Interviewer: The target is an ABM domain-containing protein from a Candidatus Bathyarchaeota archaeon, possibly just one domain of it: MQVMTVVEGEISKARTKDFLSRYASVGAQSKPPGWKRSMLLHDPDEEGLYRISTLWDSREALEQMRKNTKVPFAVQIFRTHAAQPNVRIFEVPLAFEA

The starting design is an 80-residue minibinder: HLSTLQTLEIAGDIIEKKLIEAEDAPDANSKGGKARIKALEKAYSIVKSALFVVIGIEMIKGNLEDDFLTPEEKYEKYNN

The two are predicted to dock like this:
Amino acid sequence: MQVMTVVEGEISKARTKDFLSRYASVGAQSKPPGWKRSMLLHDPDEEGLYRISTLWDSREALEQMRKNTKVPFAVQIFRTHAAQPNVRIFEVPLAFEA
Amino acid sequence: HLSTLQTLEIAGDIIEKKLIEAEDAPDANSKGGKARIKALEKAYSIVKSALFVVIGIEMIKGNLEDDFLTPEEKYEKYNN
């Protein structure tokens, strides 16, 4: 079963440009096994609130990344920008692709 | 004694403050004001690149482990 991690943090206005640029650089980097995709979400009603969602092939793939790399990208980028990350994990029993 | 992490955080904060001041300055839209903002943005990016690496090193060392955990995982860690 696929799983989705969601890492949430507050990014001040002055840090936003650099934060977005670093997230955008993810496409050029090698990714852990089982990583499928990521999205950066901004709540339009809460200035500075961002969420990084990451879709994994399985909970096992996520746990292997946690064990092997010890450096989750989403946590690292929020901490770089002085944000305290809040992590949630969701099971994904159903999804549709367009 | 300041750690490398603390030093870089302070440097980032200083540049961030200078960026805010430069963007709010009366000459921000002049050729010189735009060049100053661009130079400060570049300096900020360099400091954040170093911070990104240093935070990664701290994570590899096993520091900052709680930042990886869900609230439920933290609860289990500290109550079992």

Where do they meet?

Designer: All structures and binding changes here are computational predictions, not observations. The binder's first two helices lie against the target's helical face, around Arg15, Asp18, Arg22 and the stretch from Val75 to His81. A binder loop and the start of helix 3 reach toward target Arg66 and the strand carrying Val87.

Interviewer: The first round is E16K, in helix 1. What happens?

Designer: Computed binding goes down sharply. Binder Glu16 rests against target Ala14 and forms a salt bridge with Arg15. With lysine, the complex cannot be placed reliably, so its new contacts are unknown. Putting a positive charge beside that arginine probably turns attraction into repulsion.

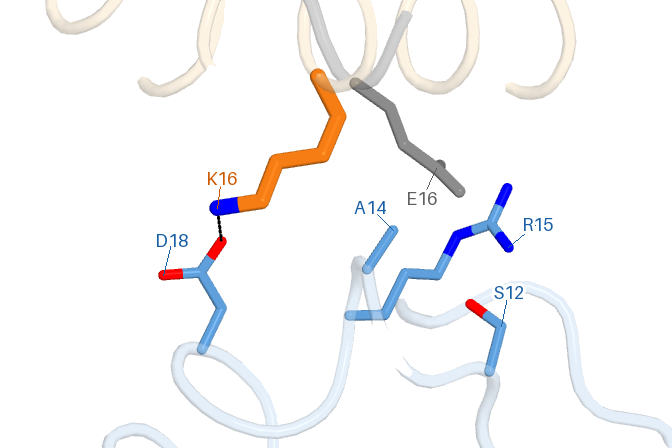
E16K near target Ala14 and Arg15, with the old side chain gray, the new one orange and target residues blue. Each close-up shows one of several predicted models, with close polar atoms joined by dashes; the discussion ignores those that don't recur across predictions.

Interviewer: What about F68T, in the loop?

Designer: Computed binding goes up, and this becomes the running best. Threonine keeps the backbone hydrogen bond to target Arg66 and the contacts with Pro72 and Val75, giving up Lys70. Elsewhere, binder Leu51 now meets target Thr80. The smaller side chain may let the binder settle more closely.

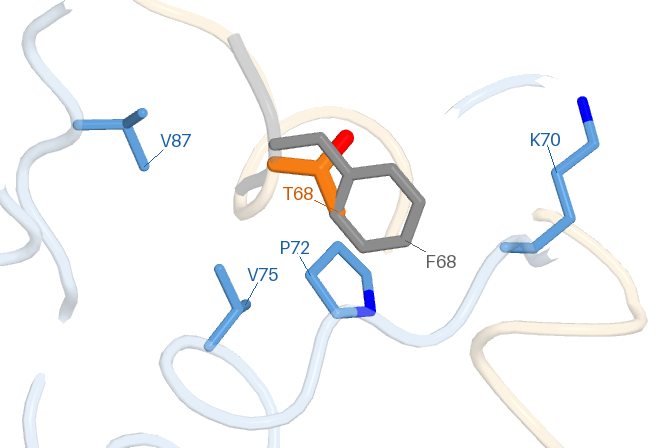
F68T with target Lys70, Pro72, Val75 and Val87.

Interviewer: And I55V, in helix 2?

Designer: Computed binding holds about level, so Ile55 stays. Valine still touches target Gln76 and Arg79 but no longer reaches Thr80, and binder Ser45 loses its hydrogen bond to target Arg22. A shorter hydrophobic side chain seems sufficient.

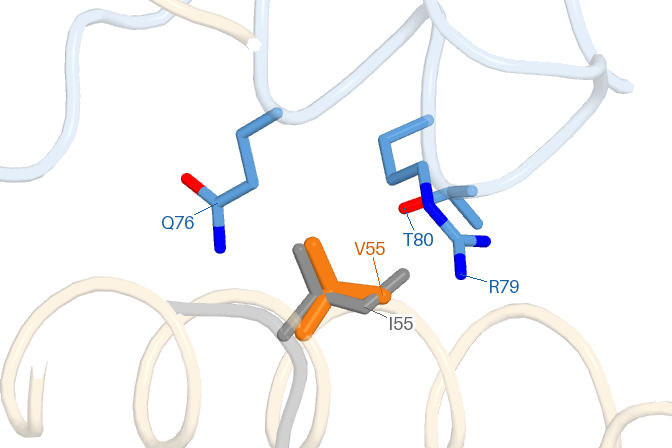
I55V with target Gln76, Arg79 and Thr80.

Interviewer: How does I55T compare with the running best?

Designer: It sends computed binding far down. Of isoleucine's target partners, threonine keeps only Arg79. The binder's Ser45 hydrogen bond goes too, but that was harmless with valine. Since threonine and valine are similar in size, the likely problem is a polar hydroxyl where nonpolar packing is needed.

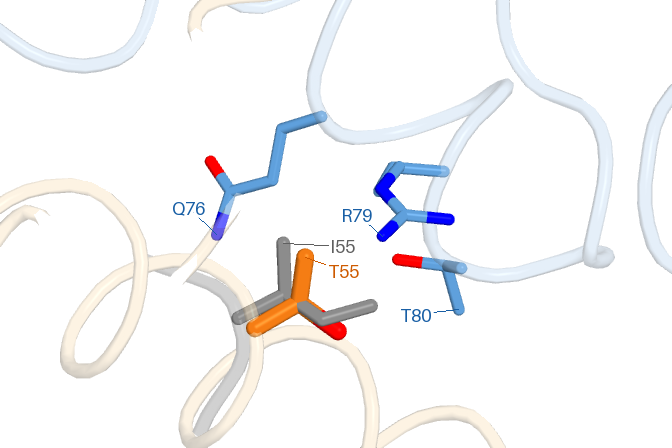
I55T beside target Gln76, Arg79 and Thr80.

Interviewer: What does M59Q do, further along that helix?

Designer: Computed binding goes down. Methionine spreads across target Lys70, Val71, Val75 and Gln76. Glutamine retains Val71 and adds a hydrogen bond to Arg79, which apparently cannot repay the lost hydrophobic coverage.

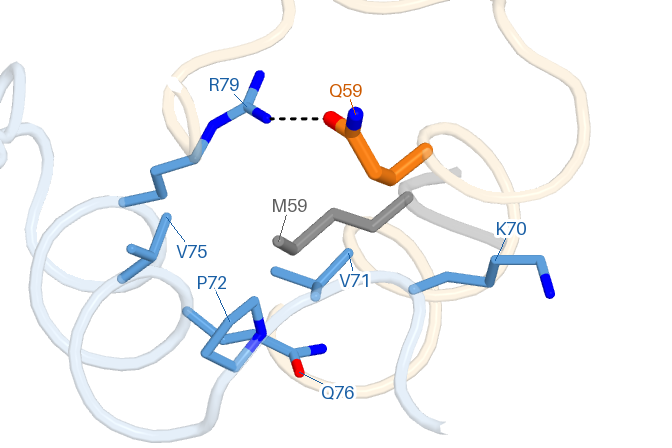
M59Q with target Lys70, Val71, Val75, Gln76 and Arg79.

Interviewer: And L64F, in the loop?

Designer: That takes computed binding up, and it joins F68T in the running best. Both leucine and phenylalanine lie against target Arg79, so the contacts alone don't explain the gain. A flat aromatic ring may suit the arginine's long chain and charged end better.

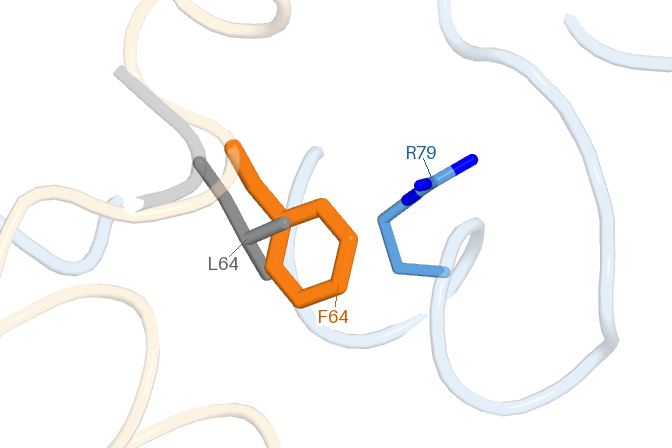
L64F beside target Arg79.

Interviewer: How does I60Y fare, in helix 2?

Designer: Computed binding goes down a long way. Isoleucine touches target Val71, whereas tyrosine meets Lys70. Binder Met59 picks up target Arg79, but Phe64 loses it, and binder Asp67 parts from target Gln84 and Pro85. The bulky ring seems to disturb the neighboring loop.

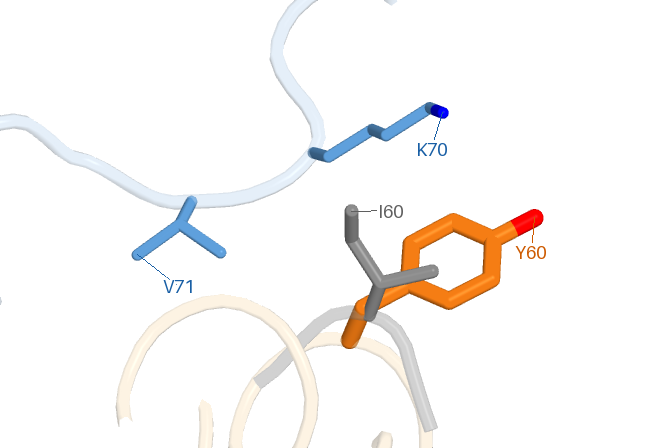
I60Y with target Lys70 and Val71.

Interviewer: What comes of L69Y, in the loop?

Designer: Down goes computed binding. Leucine only grazes target Arg66 and Val87, while tyrosine leans on Arg66. Binder Phe52 also gains target Val26, and binder Glu73 a salt bridge with target Arg59. These added contacts don't account for the decline.

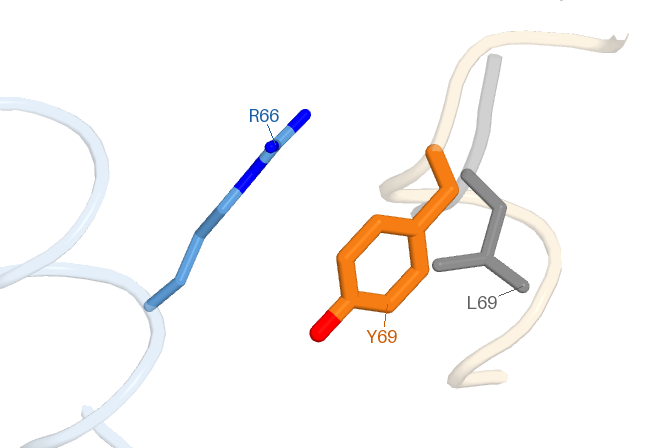
L69Y beside target Arg66.

Interviewer: What about E73M, in helix 3?

Designer: Computed binding goes steeply down. Glutamate pairs with target Arg66, though it also sits near the like-charged Glu63. Methionine finds no lasting partner, the binder shifts, and its Asp67 loses target Arg79, Gln84 and Pro85. The salt bridge probably anchors this end, outweighing the nearby repulsion.

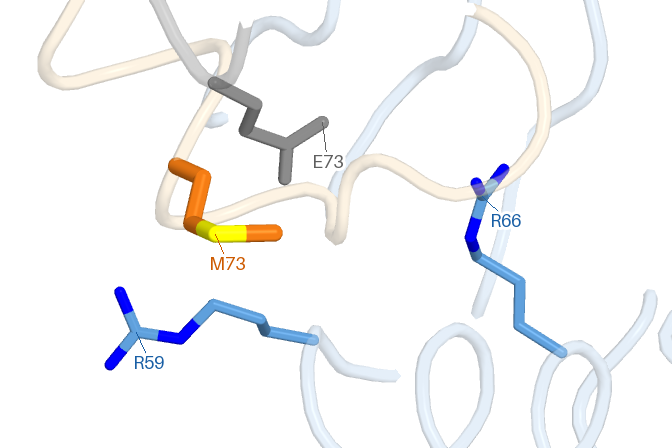
E73M with target Arg59 and Arg66.

Interviewer: And D13N, in helix 1?

Designer: Computed binding is essentially unchanged, and Asp13 stays. Its salt bridge with target Arg15 fades to a glancing contact with asparagine. The charge seems dispensable, perhaps because binder Glu16 pairs with the same arginine.

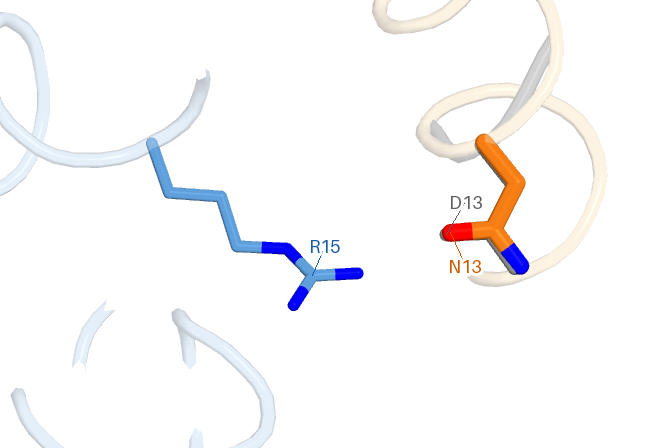
D13N beside target Arg15.

Interviewer: What happens with D67L, in the loop?

Designer: Computed binding goes down heavily. Aspartate forms a salt bridge with target Arg79, hydrogen-bonds to Gln84 and rests on Pro85. Leucine trades all that for Val75, and binder Thr70 comes away from target Val87 and Arg88. The aspartate's polar contacts appear to hold the loop in place.

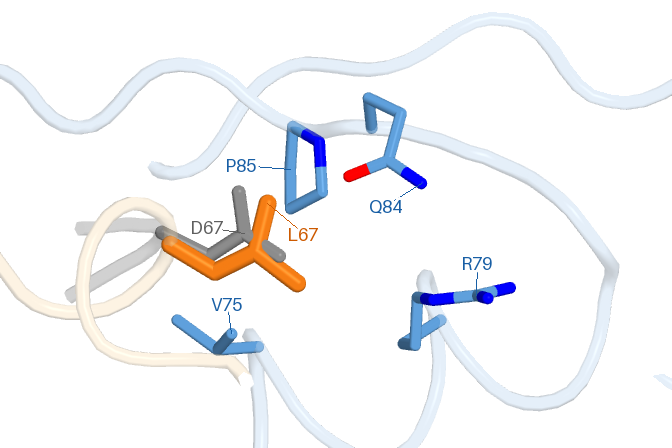
D67L with target Val75, Arg79, Gln84 and Pro85.

Interviewer: How about L51I, in helix 2?

Designer: Computed binding hardly moves, so Leu51 remains. Either isomer touches target Thr80, although binder Ile55 loses that contact after the edit. The exact branching seems to matter little here.

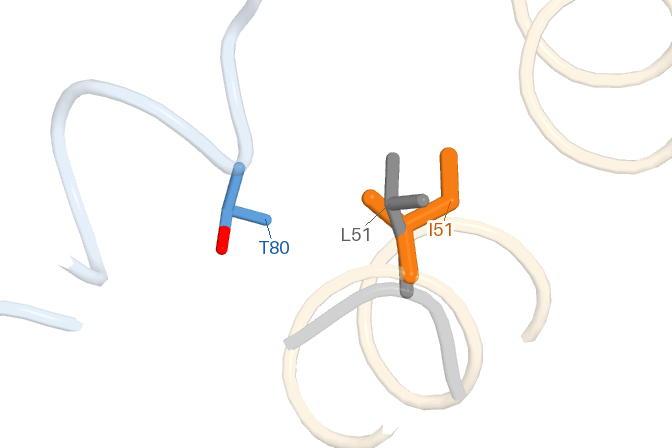
L51I beside target Thr80.

Interviewer: And M59N?

Designer: Computed binding goes down by a wide margin. Asparagine keeps target Val71 but loses Val75 and Gln76. Binder Thr68 also leaves target Val75, while binder Glu73 gains a salt bridge with target Arg59. Polar like glutamine but shorter, asparagine presumably fills methionine's place even less well.

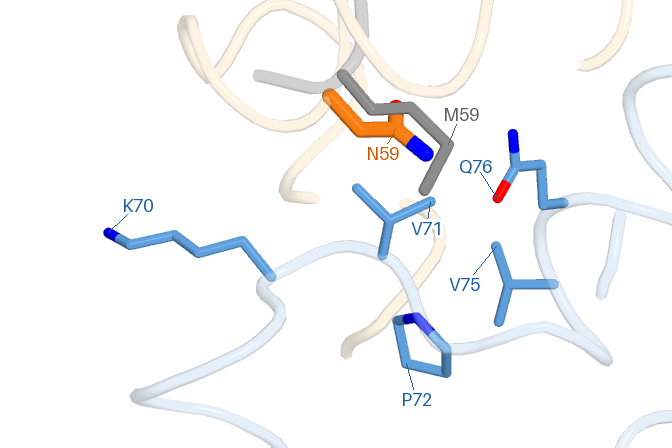
M59N with target Val71, Val75 and Gln76.

Interviewer: What does K48S do, in helix 2?

Designer: Computed binding goes up, and the running best takes this edit too. Lysine touches target Asp18, Thr80 and His81 and hydrogen-bonds to the Thr80 backbone, but its charge lies close to Arg15. Serine instead hydrogen-bonds to target Asp18 and Arg22. Binder Tyr44 now hydrogen-bonds to target Arg15 and nestles against it and His81. Relieving repulsion and making room for Tyr44 plausibly outweigh the losses, which include helix 1's contacts with target Ala14 and binder Ser45's backbone hydrogen bond to target Arg22.

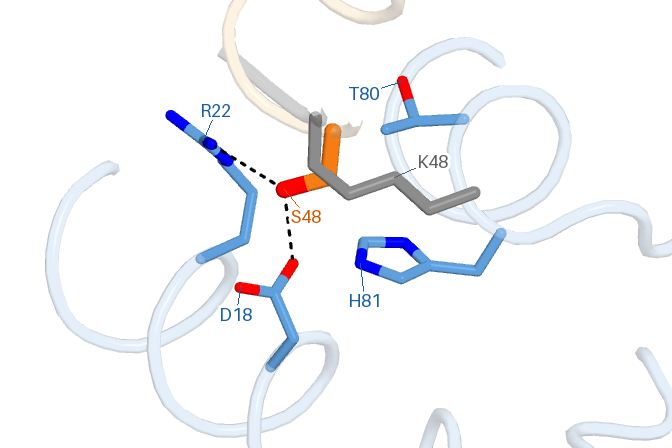
K48S with target Asp18, Arg22, Thr80 and His81.

Interviewer: How does I60Q fare?

Designer: Computed binding stays about the same, and Ile60 is kept. Glutamine touches target Val71 just as isoleucine does. Taken with the tyrosine result, this suggests bulk matters more than polarity here.

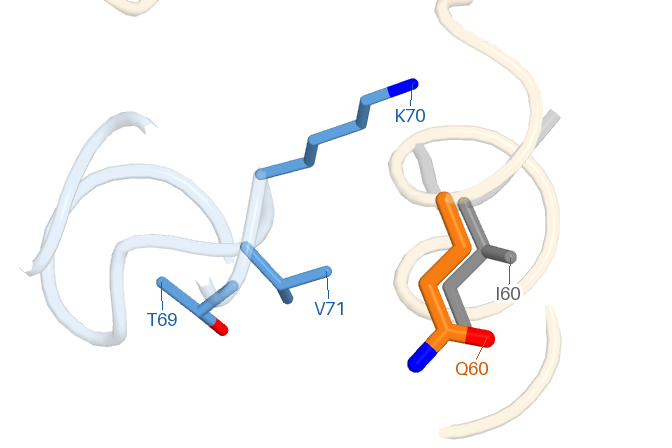
I60Q with target Thr69, Lys70 and Val71.

Interviewer: And L69M?

Designer: There is no real change in computed binding, so Leu69 stays. Like leucine, methionine only brushes target Arg66 and Val87. This marginal position seems to accommodate a flexible chain more easily than tyrosine's ring.

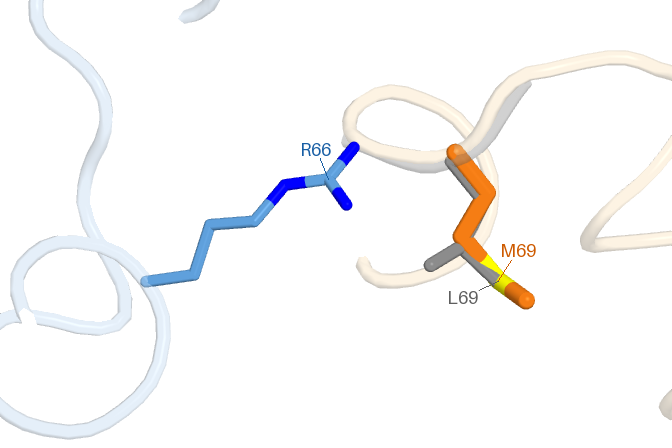
L69M beside target Arg66.

Interviewer: Which design comes out best overall?

Designer: The one carrying K48S/L64F/F68T. Its computed binding is far above the starting design's, and its interface is predicted with confidence. Its sequence is: HLSTLQTLEIAGDIIEKKLIEAEDAPDANSKGGKARIKALEKAYSIVSSALFVVIGIEMIKGNFEDDTLTPEEKYEKYNN

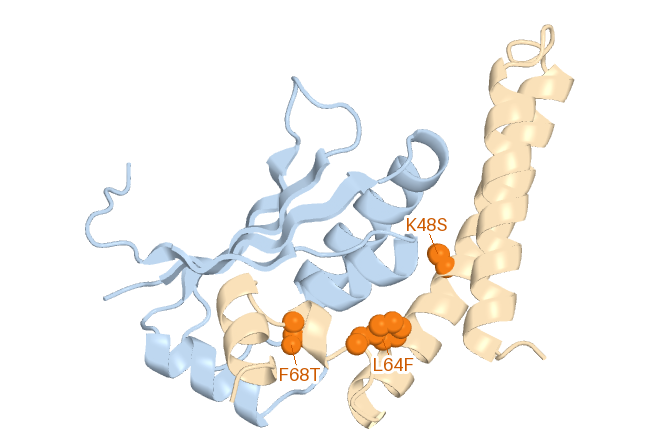
The final complex, with the target pale blue, the binder pale orange and the side chains that differ from the start as orange spheres.

Interviewer: So what does this target want from a binder?

Designer: The predictions favor acidic side chains facing its arginines: binder Glu16 at target Arg15, Asp67 at Arg79, and Glu73 at Arg59 and Arg66. Between them, they favor hydrophobic packing along target Val71 to Thr80, with isoleucine or valine at binder position 55 and methionine at 59, alongside the unvaried Phe52. They also prefer a small polar serine at binder position 48, an aromatic ring at 64 and a compact threonine at 68. Binder positions 13 and 51 tolerate conservative edits.

They argue against positive charge near target Arg15, hydrophobic replacements for binder Asp67 or Glu73, polar side chains at binder positions 55 and 59, and bulky tyrosine at 60 or 69.